Fitting a nanobody to a helical site on a DUF6382 protein

A tyrosine on a helix is the landmark of this site, offering a broad ring for packing and a hydroxyl for hydrogen bonding. It belongs to our target, a DUF6382 domain-containing protein from Lachnospiraceae, and the binder is a nanobody of 112 residues. All structures and binding outcomes here come from computation, not measurement.

Target sequence: MQIDYKRDLNHTYVILQEEKEPDTASYQIRMLLTNAIPGLLDCKIGKMDDKTLFYYEVTSKQSLQSVFEQRSIGAEALRKLFEQLLDLLEELGQYLLAPDGLVLQPELVFADANLENFSFCYLPGKQGHTGCFQKQIRELMEYLLPKLDHQEQDAVVLGYGLYREISAEIFSVEMIQALLYQTGKEKKETTEQEGKERPRACLKNI

Starting nanobody: EVQLVESGGGLVQAGGSLRLSCVASGITSKRSVRAWYRQPPGNERDWVATIIRADTIYADSVKGRFTVSRDNAKNTLYLQMNSLEPEDTATYYCWDLRGRIWGQGTLVTVSS

Structure prediction before any mutation:
Amino acid sequence: MQIDYKRDLNHTYVILQEEKEPDTASYQIRMLLTNAIPGLLDCKIGKMDDKTLFYYEVTSKQSLQSVFEQRSIGAEALRKLFEQLLDLLEELGQYLLAPDGLVLQPELVFADANLENFSFCYLPGKQGHTGCFQKQIRELMEYLLPKLDHQEQDAVVLGYGLYREISAEIFSVEMIQALLYQTGKEKKETTEQEGKERPRACLKNI
Amino acid sequence: EVQLVESGGGLVQAGGSLRLSCVASGITSKRSVRAWYRQPPGNERDWVATIIRADTIYADSVKGRFTVSRDNAKNTLYLQMNSLEPEDTATYYCWDLRGRIWGQGTLVTVSS
């Protein structure tokens, strides 16, 4: 797989090319071109010298590799990354798209400046099984582990907990969801207890 | 009761080696996530290395010089430190994910 970038006056694209020429009439390519799938980067296809190129719109976004060159990842950003990835898996299922088509290399996972929203490339025709997705998510986590904010206990607990589940012999999306929910519930329950003691005021007046 | 006890610290000349041990009680080391941290004098605690099952992950500052291993039969985590430098002077702590606990630390002093 070859990776290139193109920047014009108002747009930045990452360009992916598979070694094997894809079937541009395939169901997967049609779904990507005709639908705005939540969590995926906007994709379009071009031809150059009889080769198909996939253009992904990355304007105003940075790759994880660029972001974490100079900063660590905290618990909140790590949670959002994995929550949004799991939401994307559910979306892919609704479009009958295999998770193995996701590209999870740190150079090709993108975030907004605030690390609030993460965006992913989907590359149809990538060969693999669920194990290919499991390998990619494990490698992404292996990249992130030394980048954890090791001064933040929540980041350490979440990060190594996730890696333990991802590295299990049998990958379990449900166990990852439970880990993310459990830590989020603990914070939400603390906030709700405070909120129940101090009910949120409603704006009634005009 | 869960406890972690570090040992093996001491004074060593630059270029030397030390092997630290962390013995756990009340928590099995098998399948556990364990880490080494260090606190240099007057500074915050820094991450050194983590072991997850058979996988090991190191901070860049110690890569190639330090090796983490464990002996599940003895419920013991090891840190083999080679090519020690004065910058490695710190109190070294063991940490366990399941118990979310720290050991009391063992002091390593590397003289020039």
């Amino acid at each position: 797989m070859q990776i290139d970038y193109k920047r014009d006056l108002n747009h930045t694209y990452v360009i992916l090319q598979e070694e094997k020429e894809p079937d541009t009439a395939s169901y997967q390519i049609r779904m990507l071109l005709t639908n705005a799938i939540p969590g995926l980067l906007d994709c379009k296809i071009g031809k150059m010298d009889d080769k198909t190129l996939f253009y992904y719109e990355v304007t105003s976004k940075q790759s994880l590799q660029s972001v974490f060159e100079q900063r660590s990842i905290g618990a909140e950003a790590l949670r959002k990354l994995f929550e949004q990835l799991l939401d994307l898996l559910e979306e892919l299922g609704q479009y009958l798209l295999a998770p193995d088509g996701l590209v999870l290399q740190p150079e090709l996972v993108f975030a907004d400046a605030n690390l609030e929203n993460f965006s992913f490339c989907y590359l149809p025709g990538k060969q693999g099984h669920t194990g290919c997705f499991q390998k990619q998510i494990r490698e992404l986590m292996e990249y992130l582990l030394p980048k954890l904010d090791h001064q933040e206990q929540d980041a350490v607990v979440l990060g190594y907990g996730l890696y333990r589940e991802i590295s299990a012999e049998i990958f379990s999306v449900e166990m990852i969801q439970a880990l993310l929910y459990q830590t989020g519930k603990e914070k939400k329950e603390t906030t709700e207890q405070e909120g129940k003691e101090r009910p949120r005021a409603c704006l009634k007046n005009i | 009761e869960v406890q972690l006890v570090e040992s093996g610290g001491g004074l060593v000349q630059a270029g030397g080696s030390l092997r630290l041990s962390c013995v756990a009680s009340g928590i099995t080391s098998k399948r556990s996530v364990r880490a080494w941290y260090r606190q240099p004098p007057g500074n915050e605690r820094d991450w050194v290395a983590t072991i997850i099952r058979a996988d090991t992950i190191y901070a860049d500052s110690v890569k190639g010089r330090f090796t983490v291993s464990r002996d599940n039969a003895k419920n013991t985590l090891y840190l083999q430190m080679n090519s020690l430098e004065p910058e490695d002077t710190a109190t070294y702590y063991c940490w366990d994910l399941r118990g979310r606990i720290w050991g009391q630390g063992t002091l390593v002093t590397v003289s020039s």

Numbering runs sequentially along each chain, with no antibody scheme. The landmark is target Y160, which meets binder V33 in CDR1 and T50 in CDR2. Elsewhere in CDR2, I52 lies against target Y163 and R164, and I57 against L145 and P146. In CDR3, W95 and L97 cover target V156 and V157, while the framework meets the target's loop residues H150 and Q151. Every swap is in the binder, and each design is compared with the baseline, the best design so far.

We begin with V33I, at the valine resting against target Y160. Predicted binding with V33I holds about level, so the baseline stays. The isoleucine keeps the tyrosine contact and also reaches target R164. There seems to be room for an extra carbon here, but little reward for it.

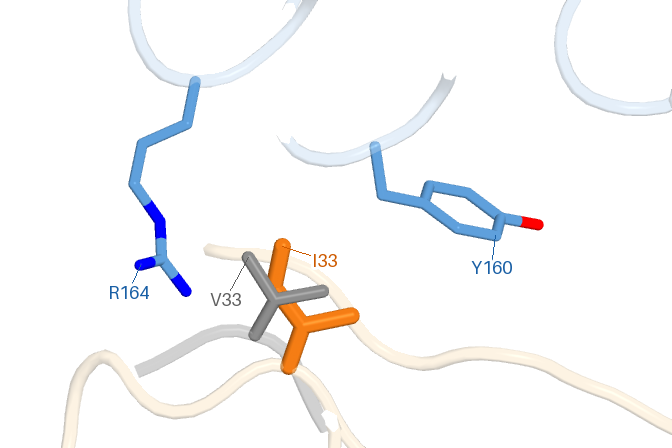
V33I beside target Y160 and R164, with the old side chain gray, the new one orange and target residues blue. The close-ups each come from a single predicted structure, whose polar contacts are dashed; only those that persist from model to model count as bonds in the text.

The next design combines W95A and L97Q, at the CDR3 residues covering target V156 and V157. Relative to the baseline, predicted binding deteriorates sharply. The nanobody can no longer be placed reliably, so there are no new contacts to read. Losing a large ring and making its neighbor polar probably leaves the two valines without a hydrophobic cover.

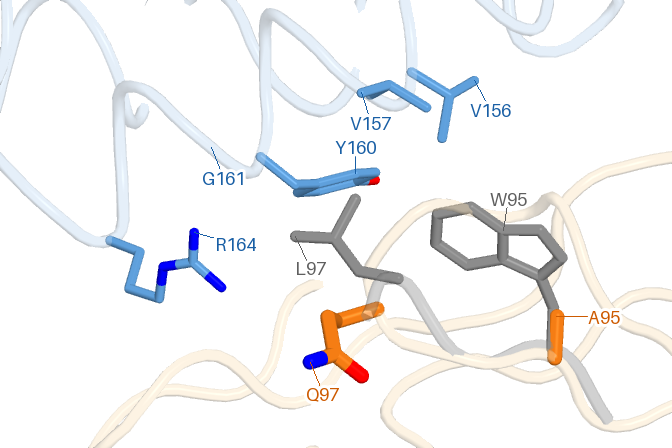
W95A and L97Q laid onto the baseline pose, near target V156, V157 and Y160.

Now take T50L with L97S. The threonine hydrogen-bonds to target Y160 and lies against it, while the leucine touches V157. If these swaps are made, binding is likely to be far poorer. The modelled placement is again uncertain. Leucine cannot supply the threonine's hydrogen bond and serine offers little nonpolar surface, so either swap could be responsible.

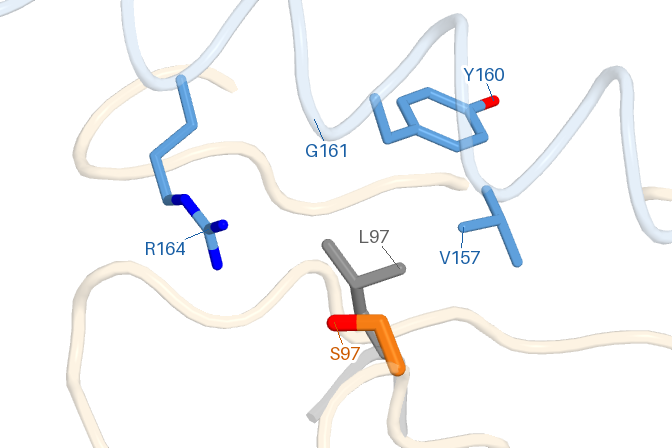
L97S laid onto the baseline pose, near target V157 and Y160.

T50N and L97I revisit those contacts with target Y160 and V157, joined by R100G at a CDR3 arginine that grazes Q153 and V157. Against the baseline, this trio likely loses by a wide margin, and no dependable pose emerges. Asparagine stays polar and isoleucine stays hydrophobic, but both alter the shape, and glycine may loosen the loop. We cannot separate these effects.

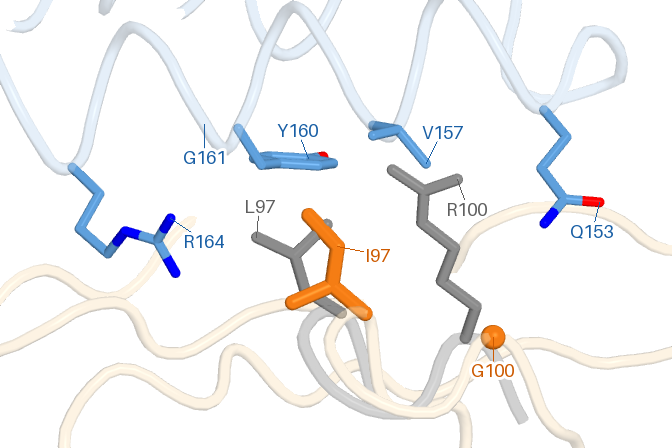
L97I and R100G laid onto the baseline pose, near target Q153, V157 and Y160.

R31Y, T50W and I57Y introduce aromatic rings. Binder R31, in CDR1, only brushes target R164, whereas T50 bonds to Y160 and I57 sits against L145 and P146. In this variant, the predicted interaction is greatly weakened. No trustworthy arrangement is found, and a reasonable guess is that the rings crowd spaces suited to smaller side chains.

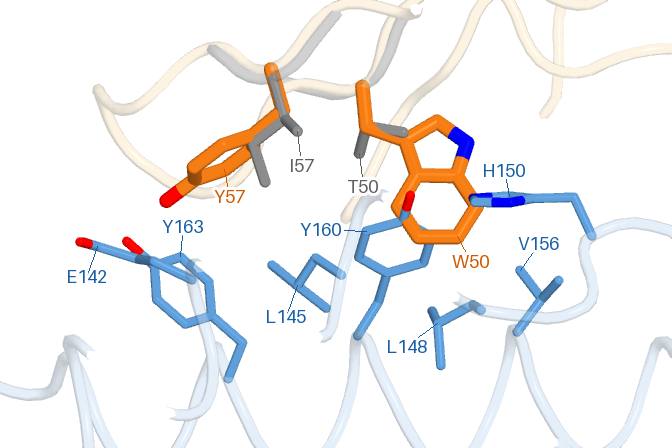
T50W and I57Y laid onto the baseline pose, near target L145, Y160 and Y163.

R31V and I52A both shrink side chains, one at the fringe of target R164 and the other against Y163 and R164. Should they be adopted, the target is expected to be held more weakly. The pose is too uncertain to interpret. Alanine may be too short to fill position 52, although a share for R31V cannot be excluded.

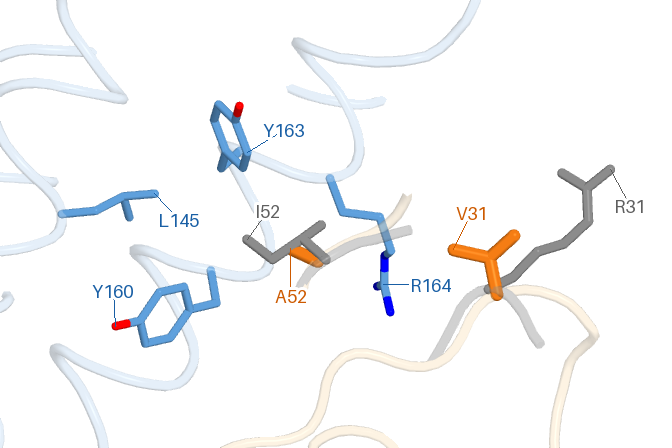
R31V and I52A laid onto the baseline pose, near target Y163 and R164.

Consider V33Y, I52Y and L97M, which replace the residues touching target Y160, the Y163 and R164 pair, and V157, respectively. Predicted binding with these swaps worsens, and the complex has no well-defined geometry. Tyrosine may be too bulky at 33 or 52, with the methionine's part unknown. The starting nanobody remains the baseline.

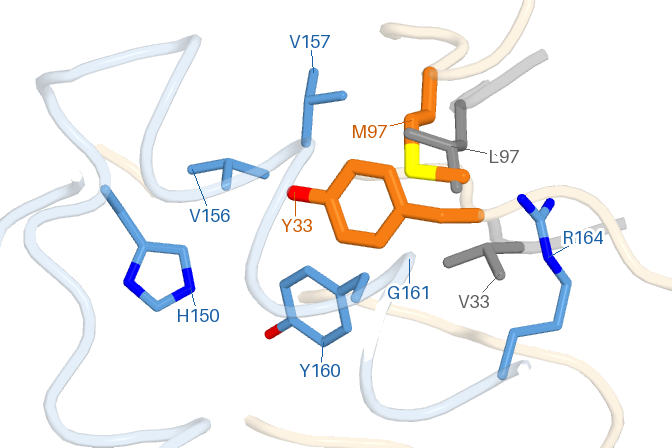
V33Y and L97M near target V157, Y160 and R164.

R53L and I57V both lie in CDR2. The arginine makes glancing contact with target R164 and A168, and the isoleucine meets L145 and P146. For this pair, predicted binding improves greatly, and it becomes the baseline. Binder L53 now nestles against target R164, while V57 keeps the isoleucine's partners. Plausibly, leucine removes a positive charge near another and covers the carbon chain of the target's arginine, but the smaller valine may contribute too.

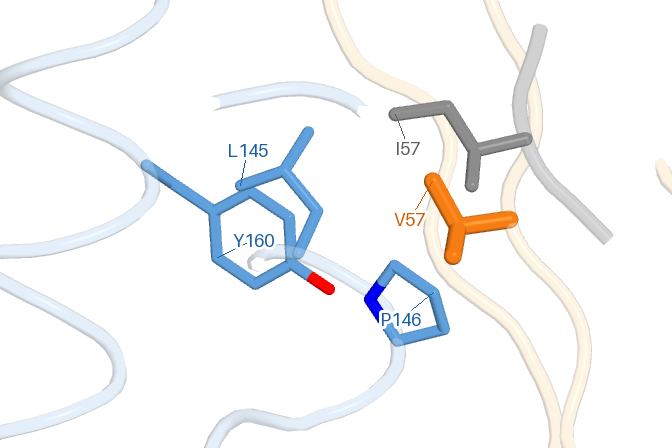
I57V beside target L145, P146 and Y160.

Next come R31D and R34L, in CDR1. In this baseline, binder R31 makes a backbone hydrogen bond to target R164, with their positive charges close together, and R34 has no lasting contact. If both swaps are made, binding is likely to be better, so both are carried forward. D31 preserves the backbone bond without the like-charge pairing, which is the likeliest explanation. L34 makes no lasting contact either, and its role is unresolved.

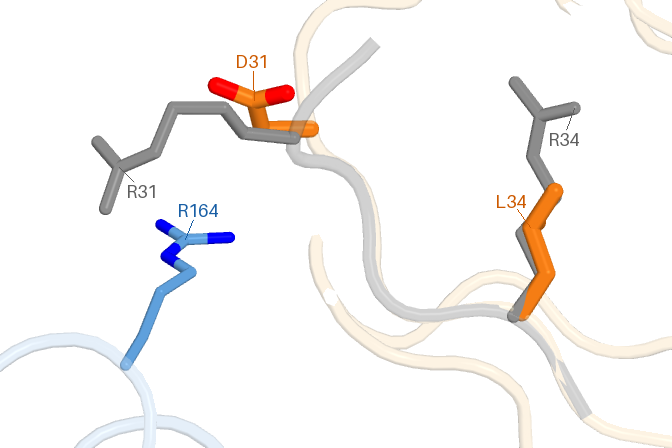
R31D and R34L, shown with target R164.

S32D changes a CDR1 serine that has no steady partner on the target. Against the baseline, it likely ties and is not kept. The aspartate only skims target R164. Elsewhere, binder R100 gains a salt bridge to target E186 while L53 loses its contact with R164, and these changes may offset each other.

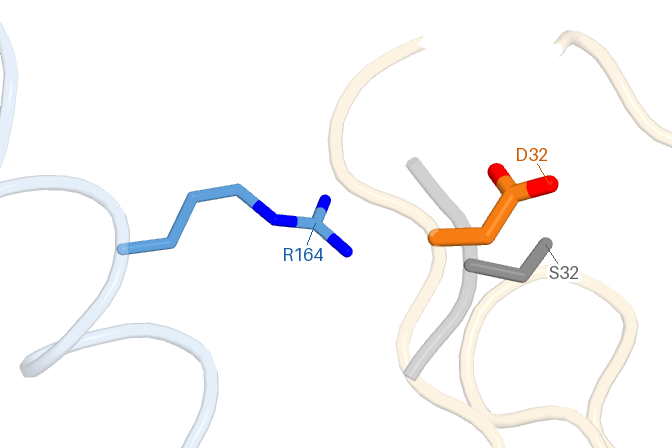
S32D beside target R164.

D55L replaces a CDR2 aspartate that touches and hydrogen-bonds to target Y163, and that lies near the negative charge of E142. In the D55L variant, the predicted interaction is strengthened, giving a new baseline. The leucine fits against both E142 and Y163. This swap stands alone, so the gain belongs to it. Trading like charges for nonpolar contact appears to be worth more than the lost hydrogen bond.

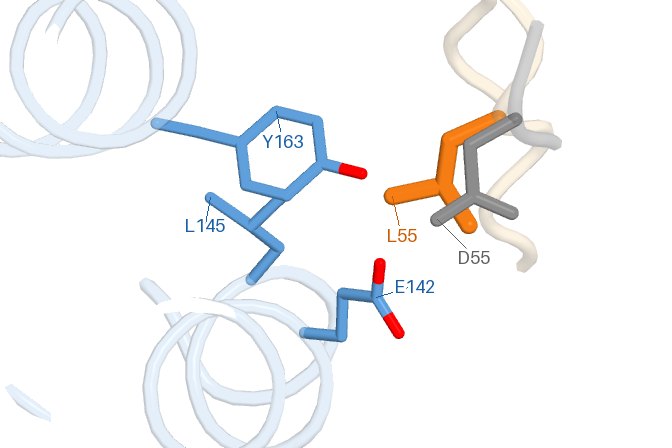
D55L beside target E142, L145 and Y163.

T28L alters a CDR1 threonine with no consistent target contact. Should it be adopted, the target is expected to be held about as tightly, so the baseline is unchanged. The leucine finds no partner either, and added hydrophobic surface presumably needs something to lie against.

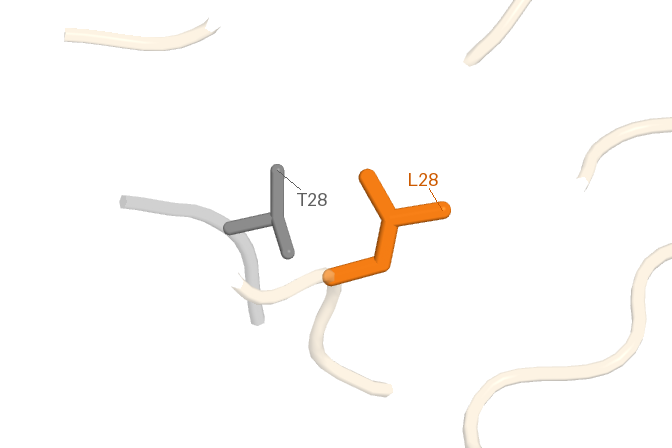
T28L with the previous binder laid onto the new pose, and no target residue close enough to draw.

V33I returns, now with R100L. The valine touches target Y160, and in the current baseline the arginine forms a salt bridge with target E186. Predicted binding with this pair holds roughly steady, and neither swap is kept. I33 still meets the tyrosine, while L100 has no stable contact. Since V33I alone was neutral earlier, the bridge to E186 probably contributes little.

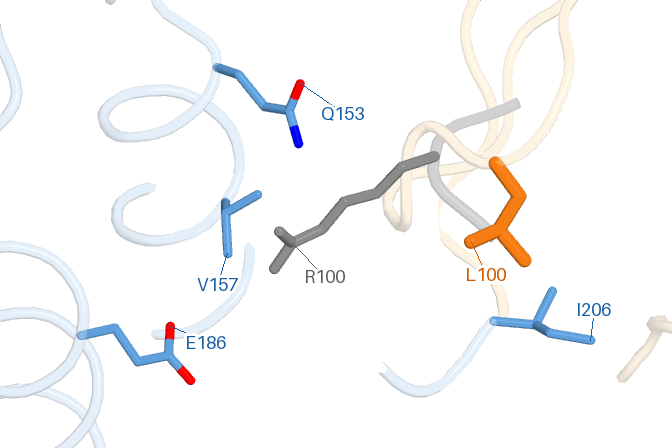
R100L, shown with target Q153, V157 and E186.

L55W and V57Y enlarge the CDR2 residues that contact target E142 and Y163, and L145 and P146, respectively. Relative to the baseline, predicted binding deteriorates severely. W55 touches and hydrogen-bonds to Y163 but leaves E142, and Y57 keeps the valine's partners. However, framework W47 loses target P146, suggesting that the added bulk disturbs the neighboring fit. Both designs with tyrosine at 57 fare very poorly, though neither isolates it.

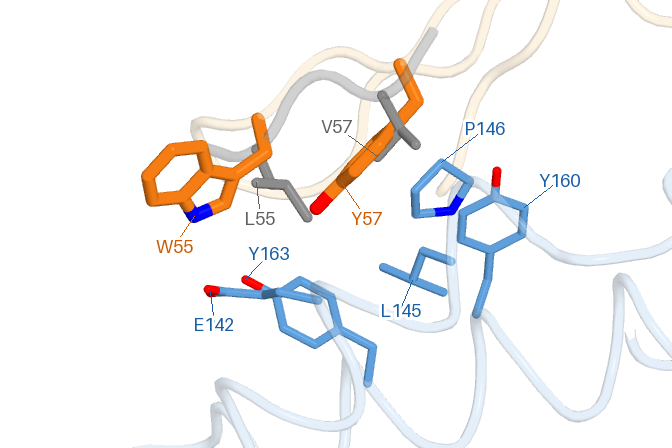
L55W and V57Y beside target E142, L145, P146 and Y163.

Now combine D31W, T50L and R100H. The old residues provide the backbone bond to target R164, the hydrogen bond to Y160 and the salt bridge to E186. If these swaps are made, binding is likely to be much poorer. W31 spreads over target R164, S167 and A168, L50 touches Y160 without bonding, and H100 has no steady partner. The pose shifts, and binder W47 loses target P146. The new packing apparently cannot repay the lost polar bonds and the displacement.

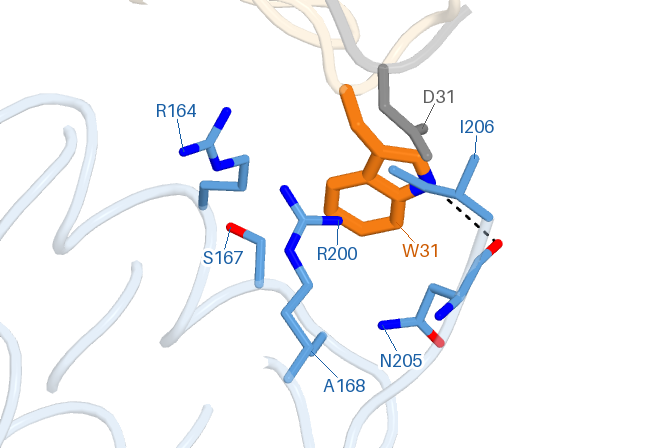
D31W beside target R164, S167 and A168.

Take I52V, L97V and R98D together. Binder I52 currently contacts target Y160, Y163 and R164, L97 touches V157, and R98 in CDR3 has no persistent partner. Against the baseline, this design likely wins, and it takes over. V52 keeps both tyrosines but lets go of R164, which now forms a salt bridge with D98. V97 meets both V156 and V157. Binder W95 also reaches target Q153, and R100 bridges to D154. The charge reversal is an attractive explanation, but the smaller valines may also help the loops settle.

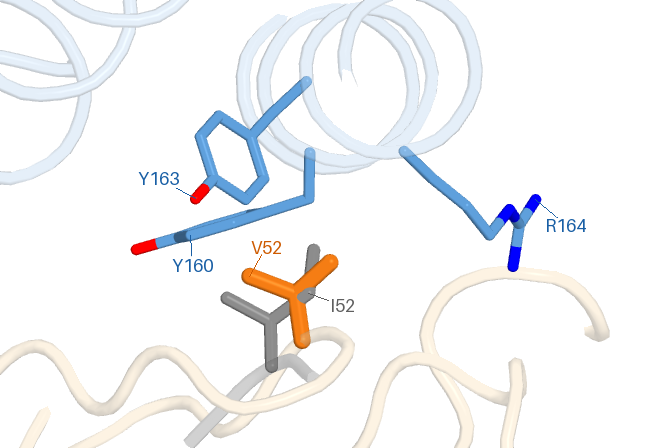
I52V beside target Y160, Y163 and R164.

S32H, L53V and L55G change a serine now grazing target R164, a leucine lying against it, and the leucine touching E142 and Y163. In this variant, the predicted interaction is weakened, so the baseline stands. H32 remains marginal, and V53 and G55 have no lasting contacts. Binder A54 picks up target Y163, but this seems too little to replace the leucines' reach.

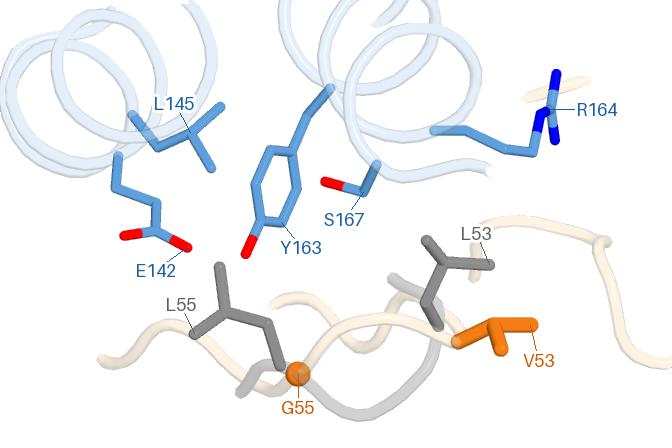
L53V and L55G near target E142, Y163 and R164.

T50Q and R100Y replace the threonine bonded to target Y160 and the arginine that bridges to D154 and touches V157. Should they be adopted, the target is expected to be held more weakly. Q50 and Y100 still touch Y160 and V157, but the hydrogen bond and salt bridge are gone. Those losses probably outweigh a new backbone hydrogen bond between binder W47 and target Q151.

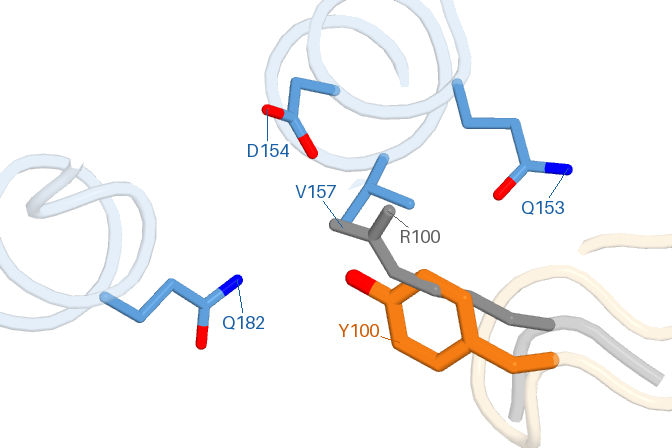
R100Y beside target Q153, D154 and V157.

The best design overall is therefore the baseline completed by I52V, L97V and R98D, which also carries R31D, R34L, R53L, D55L and I57V. It is predicted to bind far better than the start, with a confidently modelled interface.

Final nanobody: EVQLVESGGGLVQAGGSLRLSCVASGITSKDSVLAWYRQPPGNERDWVATIVLALTVYADSVKGRFTVSRDNAKNTLYLQMNSLEPEDTATYYCWDVDGRIWGQGTLVTVSS

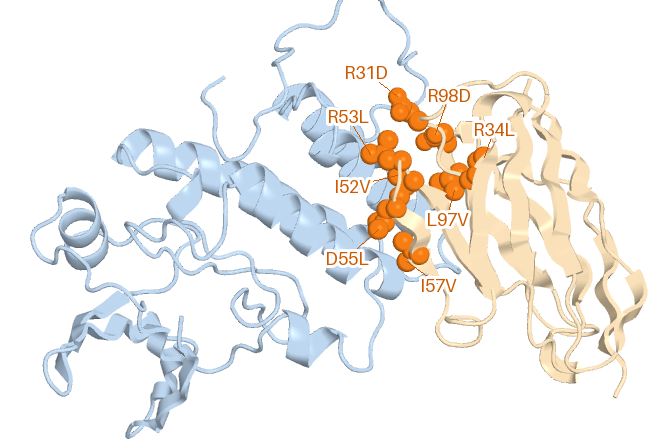
The final complex, with the target pale blue, the binder pale orange and side chains that differ from the start as orange spheres.

What does this target want? Around its Y160, Y163, L145 and P146, the predictions favor compact side chains: valine or isoleucine at binder position 33, valine at 52 and 57, and threonine at 50 for the hydrogen bond. Every design replacing T50 does worse, although always alongside other swaps. Over target V156 and V157, they favor hydrophobic cover from W95 and V97. Framework Y37, R45, D46 and W47, never varied, hold the target's H150 and Q151 loop.

The predictions also favor matching the local charge. Target R164 suits aspartates at binder positions 31 and 98 and leucine at 53, in place of arginines. Beside target E142, leucine at 55 beats aspartate, the only gain traced to a single swap. Binder R100 pairs with target D154, though its earlier bridge to E186 seemed dispensable. The things to avoid, on these predictions, are like charges across the interface, new aromatic bulk in CDR1 and CDR2, and tiny or polar replacements for the hydrophobic contact residues.